# Helix contacts in a minibinder against a Thermofilum nucleotidyltransferase domain protein

The starting design is a helical minibinder of 73 residues that lays its second helix across the target, a polymerase beta nucleotidyltransferase domain-containing protein from Thermofilum. All structures and binding effects here are model predictions, so experiments might show something different.

Target sequence: MLDGSSKGRRPFAVSGELRERVLSQLKAALEARREVLLAVAFGSFVERSLARDVDVAVYLPGGADILEAAAYAEGLSRKLSKLVGLPVDVVVLNFAGEGLLMRAMLKGRPLVVRDLRLATGLYLLALEVRNVFVLGEPK

Starting binder: MTDEEYERALGRQIRAGARMIEILIRLEELEKKGEDESEEAKDLREEFFINLQEFGELYMRRLKYRHEKAKRQ

At one end of the contact helix, binder Lys42 and Glu46 form salt bridges with target Glu31 and Lys27. In the middle, binder Phe48, Phe49, Ile50 and Leu52 cover a largely nonpolar surface, flanked by Arg45 and Gln53, which hydrogen-bond to the target's backbone. At the far end, binder Met60, Leu63 and His67 follow a target helix toward its Leu135. Each variant is made from the best design so far and compared with it.

## The strand edge and the neighboring helix

The first variant combines R45Q, I50V and G56A. Binder Arg45 hydrogen-bonds to the backbone of target Val113 and lies against Leu116, Ile50 rests on target Pro110, and Gly56 skims target Tyr123, Leu127 and Arg130. Introduced into this binder, the mutations are a large setback for predicted binding. The variant cannot be placed reliably on the target. Glutamine may be too short to reach the strand as arginine does, though the other mutations could contribute.

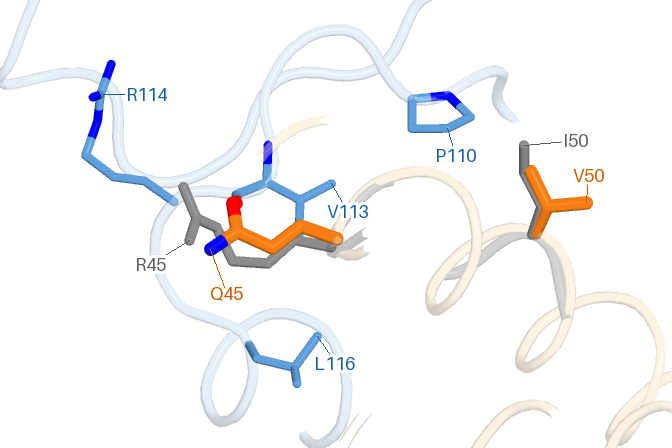
R45Q and I50V laid onto the earlier design's pose near target Pro110, Val113 and Leu116, with old side chains gray, new ones orange and target residues blue. Only one of the repeated predictions is pictured each time, with dashes for its possible hydrogen bonds; a bond that most other predictions lack is treated as absent in the text.

Next come Y6E, E31K and G56M. Binder Tyr6 and Glu31 lie in the first helix without lasting target contacts, while Gly56 faces the target helix. Scored against the target, this variant shows a loss in predicted affinity. Met56 reaches target Tyr123 and Leu127, and binder Asp43 pairs with target Lys27, but Phe49 loses target Val40 and Met60 loses target Arg130. The added bulk may shift the helix, disturbing contacts elsewhere.

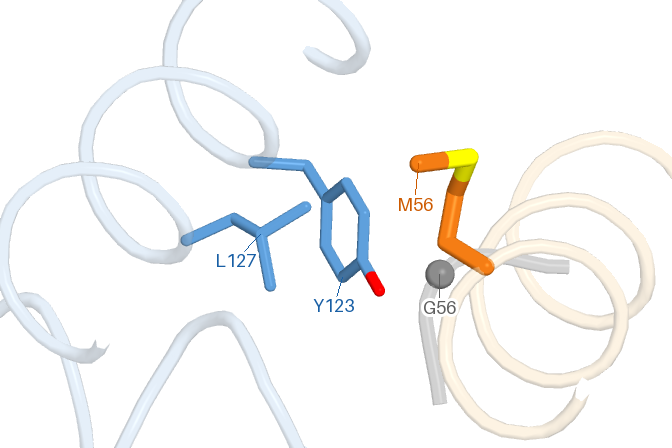
G56M beside target Tyr123 and Leu127.

D43E and M60E alter Asp43, which has no regular partner, and Met60, which lies across target Leu127, Arg130, Asn131 and Val134. Computationally, this binder compares unfavorably with the best design so far. Glu60 forms a salt bridge with target Arg130 but gives up the rest of the patch. An exposed charge pair probably cannot repay the loss of methionine's broad packing.

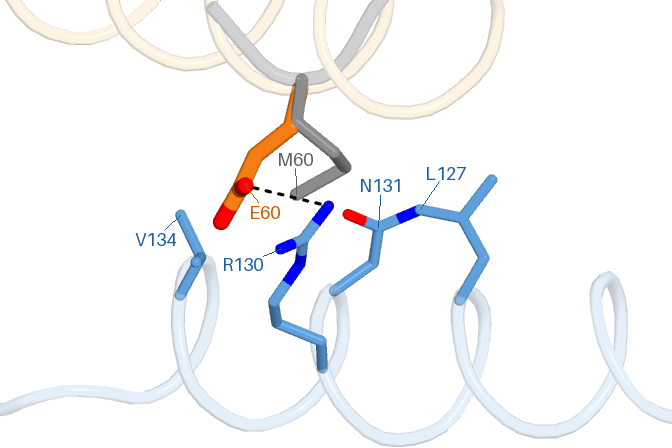
M60E with target Leu127, Arg130, Asn131 and Val134.

L24V, R45N and Q53F change Leu24, which grazes target Leu116, the strand-binding Arg45, and Gln53, which hydrogen-bonds to the backbone of target Met105 and Gly108. This variant probably binds far less strongly. Its position on the target is uncertain, but phenylalanine cannot make glutamine's side-chain hydrogen bonds and asparagine is much shorter than arginine, so both backbone attachments may be gone.

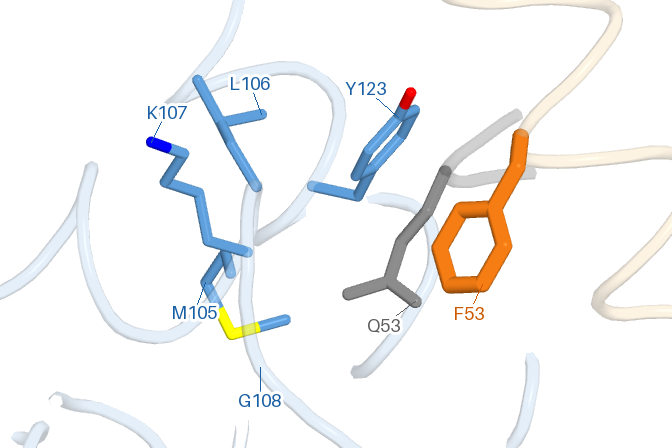
Q53F near target Met105, Gly108 and Tyr123.

## The nonpolar center and its margins

L27N and E57M sit at the margins, where Leu27 brushes target Leu116 and Glu57 brushes target Tyr123 and Arg130. The model suggests that they leave recognition of the target about the same, and they are not kept. Asn27 settles against target Leu116, and binder Arg45 picks up target Arg114, while Met57 only skims Tyr123. These peripheral contacts apparently add little.

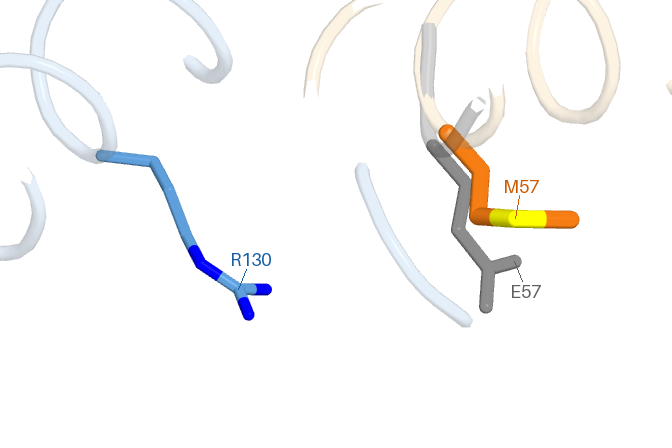
E57M beside target Arg130.

F48V and L52A shorten Phe48, which covers target Leu116, and Leu52, which meets target Thr120 and Tyr123. Together they are a large setback for modelled binding, and no dependable binding position emerges. Smaller side chains probably leave the center poorly filled, although the two effects cannot be separated.

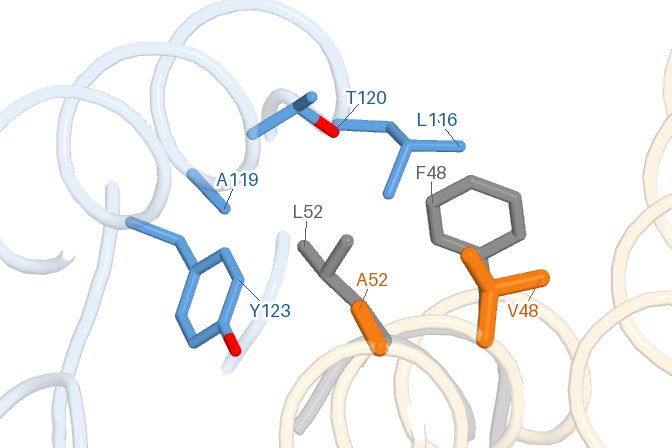
L52A and F48V facing target Leu116, Ala119, Thr120 and Tyr123.

## The far end and the outward-facing positions

I14L, L58N and L63K involve only one interface residue, Leu63, which leans on target Leu135. Assessed against the target, the variant gains predicted affinity, and all three mutations are carried forward. Lys63 keeps the Leu135 contact, hydrogen-bonds to target Asn131 and forms a salt bridge with target Glu137. Binder Lys64 now reaches Leu135 too. Lysine plausibly suits this mixed surface because its carbon chain can pack while its charged tip finds polar partners, but the other mutations may share the credit.

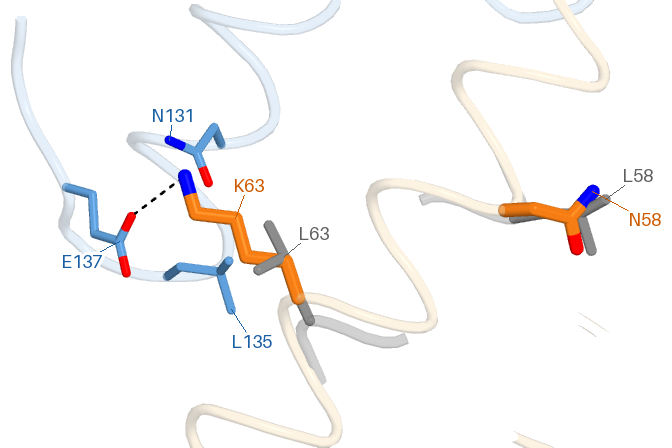
L63K and L58N, with target Asn131, Leu135 and Glu137.

A41G and E54I change two second-helix residues that do not consistently touch the target. In the calculation, this variant binds comparably to the best design so far, and it is set aside. Neither new residue engages the target, which likely explains the indifference.

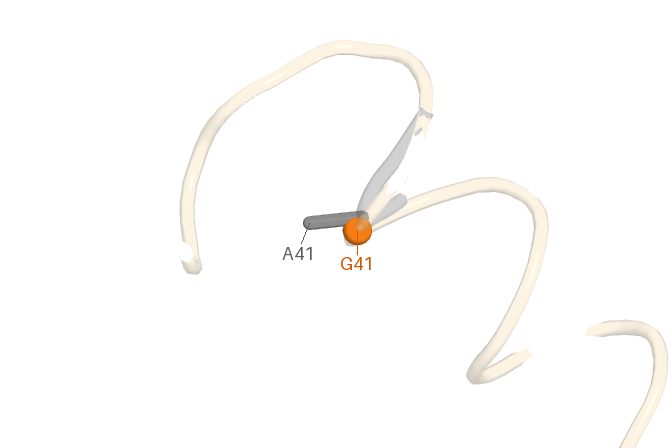
A41G, with no target residue close enough to be drawn.

Y6D and E57A replace Tyr6, still outside the interface, and Glu57, which in the current design forms a salt bridge with target Arg130. The variant is predicted to bind more strongly and becomes the best design so far. Asp6 has no lasting target contact and Ala57 merely grazes target Tyr123, so the contacts do not explain the gain. Alanine's preference for helices could help, as could a negative charge near the start of the first helix.

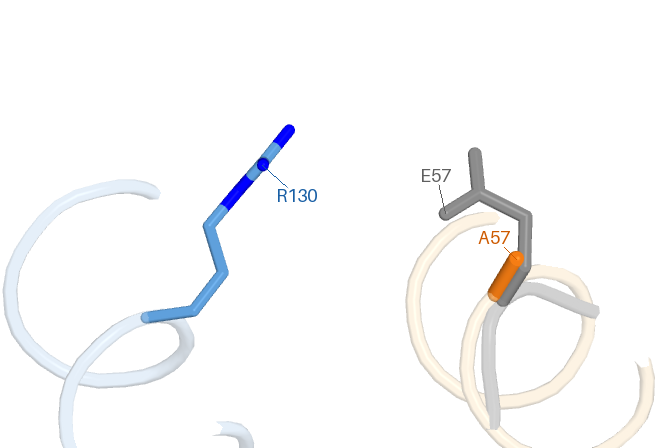
E57A beside target Arg130.

## Around the target's proline and charged patch

F49L, I50E and Q53H return to the center. Phe49 nestles among target Val40, Met105, Pro110 and Ala119, Ile50 also touches Pro110, and Gln53 holds the target's backbone. The model suggests that these mutations severely hinder recognition, and it finds no convincing placement. Leucine may underfill the pocket, glutamate puts charge against a nonpolar ring, and histidine may miss glutamine's hydrogen-bond geometry.

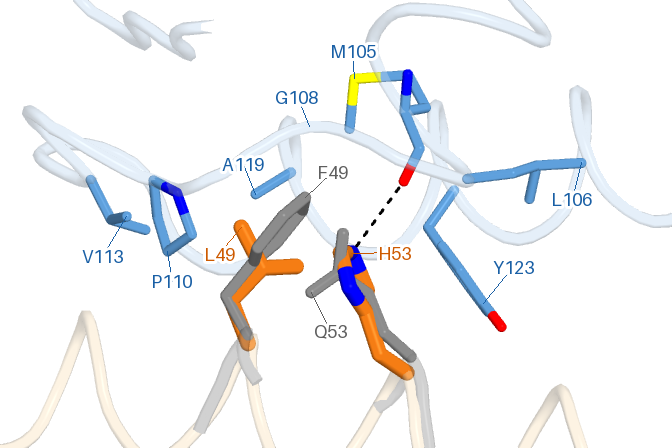
F49L and Q53H among target Met105, Gly108, Pro110, Ala119 and Tyr123.

E46Q, L52M and K63G span the interface. Glu46 pairs with target Lys27 and touches Pro110, Leu52 meets target Thr120 and Tyr123, and Lys63 holds target Asn131 and Leu135. In this binder, the set is a setback for predicted binding. Gln46 hydrogen-bonds to target Lys27, Glu31 and the Leu111 backbone, and Met52 keeps leucine's partners. Gly63, however, loses its target contacts, and binder Lys64 leaves Leu135. The far end is the likeliest cause, especially as glycine also tends to loosen helices.

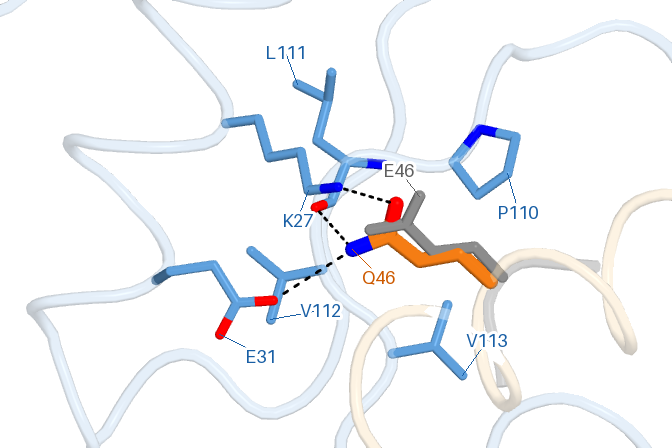
E46Q near target Lys27, Glu31, Leu111 and Val113.

E46K and H67F reverse the charge facing target Lys27 and replace a histidine that now only skims target Leu135. Scored against the target, the variant shows essentially no change in predicted affinity and is not adopted. Lys46 lies along target Pro110, Leu111 and Val113 and pairs with target Glu31, which loses its salt bridge to binder Lys42. Phe67 finds no regular partner. With both charges available on the target, position 46 seems able to trade partners.

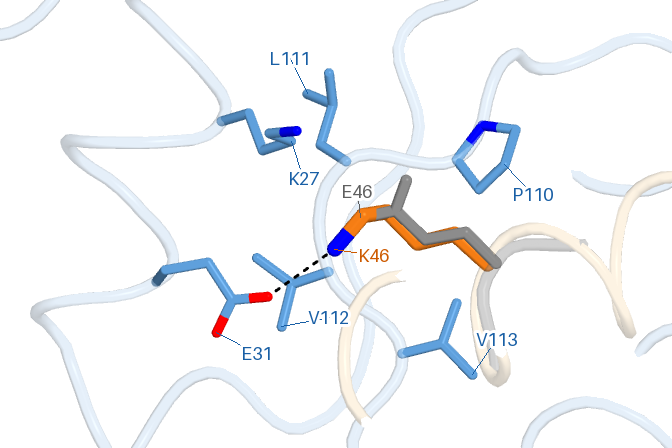
E46K near target Lys27, Glu31, Pro110 and Val113.

## Contacts along the length of the helix

R45K and G56I replace the arginine bonded to target Val113 and the glycine lying close to target Tyr123 and Leu127. Computationally, this variant binds far less favorably than the best design so far, with no trustworthy arrangement to inspect. Lysine keeps the charge but lacks arginine's flat hydrogen-bonding group, and branched isoleucine may wedge the binder away from the target helix. Either could be responsible.

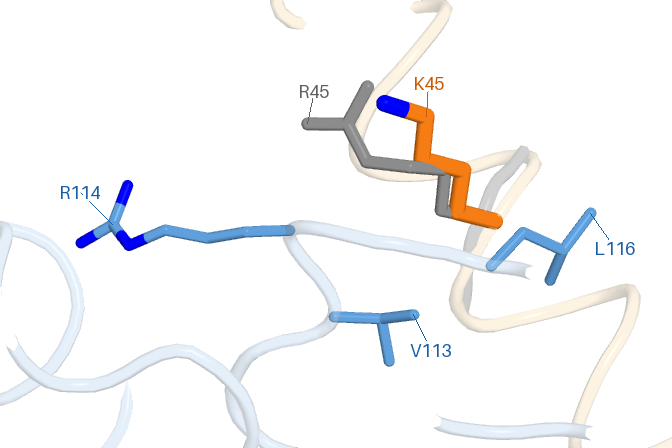
R45K beside target Val113, Arg114 and Leu116.

R45Y, E46A and K64A change the residues contacting target Val113, Lys27 and Leu135, respectively. This variant is expected to bind much less strongly. Tyr45 lies against target Val113, Arg114 and Leu116 but makes no backbone hydrogen bond. Ala46 retains only target Pro110, binder Lys42 loses target Glu31, and Ala64 hardly reaches the target. Packing alone apparently does not replace this polar network, though the far end may also contribute.

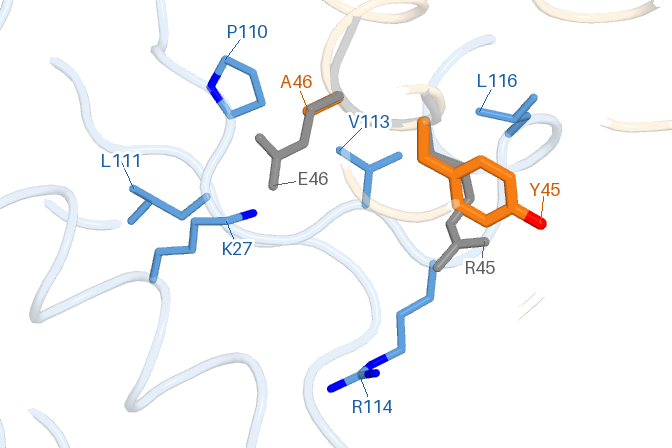
R45Y and E46A with target Lys27, Pro110, Val113, Arg114 and Leu116.

L14I, A57E and K63L restore three starting residues. Leu14 is outside the interface, Ala57 grazes target Tyr123, and Lys63 engages target Asn131 and Leu135. The model suggests that the reversions hinder recognition. Leu63 keeps Leu135 but loses Asn131, while Ile14 and Glu57 add no contacts. This supports a role for lysine's hydrogen bond without isolating it.

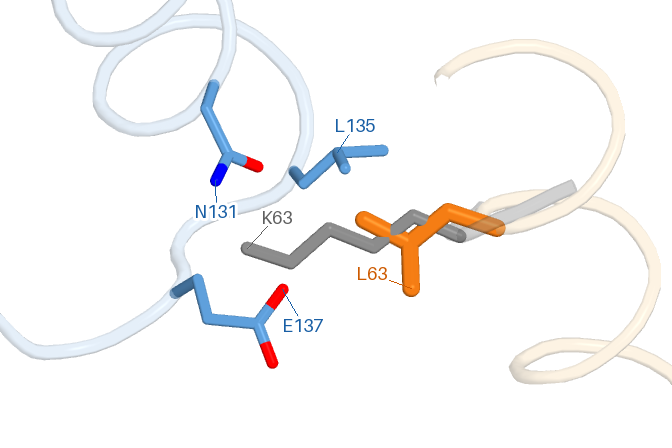
K63L with target Asn131, Leu135 and Glu137.

K42S, Q53I and M60F change Lys42, paired with target Glu31, Gln53, bonded to target Met105 and Gly108, and Met60, spread over target Leu127, Arg130 and Asn131. Introduced together, they are a large setback for predicted binding, and the binder's placement is unresolved. Serine cannot form the salt bridge, isoleucine cannot supply the hydrogen bonds, and a rigid ring may fit less well than flexible methionine.

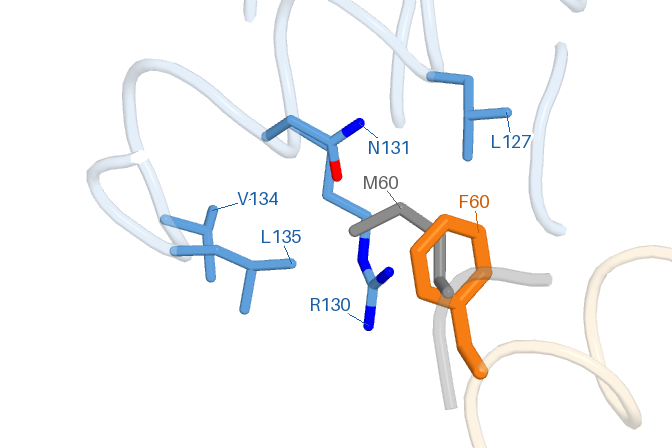
M60F among target Leu127, Arg130, Asn131, Val134 and Leu135.

## What this target wants from a binder

The best design overall carries Y6D, I14L, E57A, L58N and L63K. Its interface is confidently modelled, and its predicted binding is far better than that of the starting design.

Final binder: MTDEEDERALGRQLRAGARMIEILIRLEELEKKGEDESEEAKDLREEFFINLQEFGANYMRRKKYRHEKAKRQ

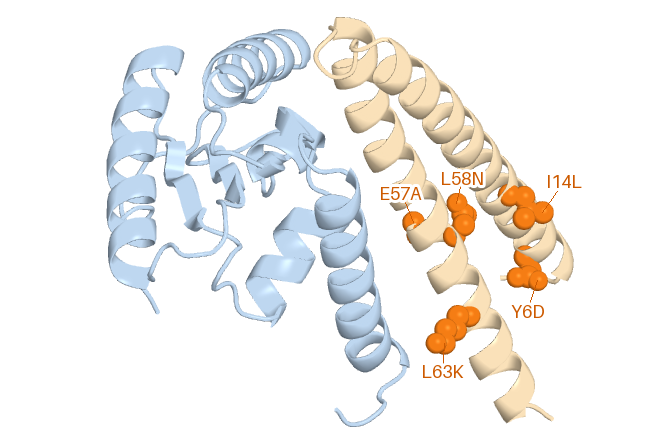
The final complex, with the target pale blue, the binder pale orange and side chains that differ from the start as orange spheres.

The predictions favor a helix with a substantial nonpolar center, made of binder Phe48, Phe49, Ile50 and Leu52, flanked by Arg45 and Gln53 hydrogen-bonding to the target's backbone. Every variant that replaces either flanking residue fares far worse in the model, though always alongside other mutations.

Toward the far end, they favor glycine at binder position 56, a flexible nonpolar methionine at 60, and lysines at 63 and 64 along target Leu135, with Lys63 also bonding to target Asn131. At the other end, binder positions 42 and 46 suit side chains that complement target Glu31 and Lys27, and position 46 appears to accept either charge.

The changes to avoid, on these predictions, are shrinking the central side chains, adding bulk at 56, exchanging broad packing at 60 for a salt bridge, and giving up the hydrogen bonds to the target's backbone.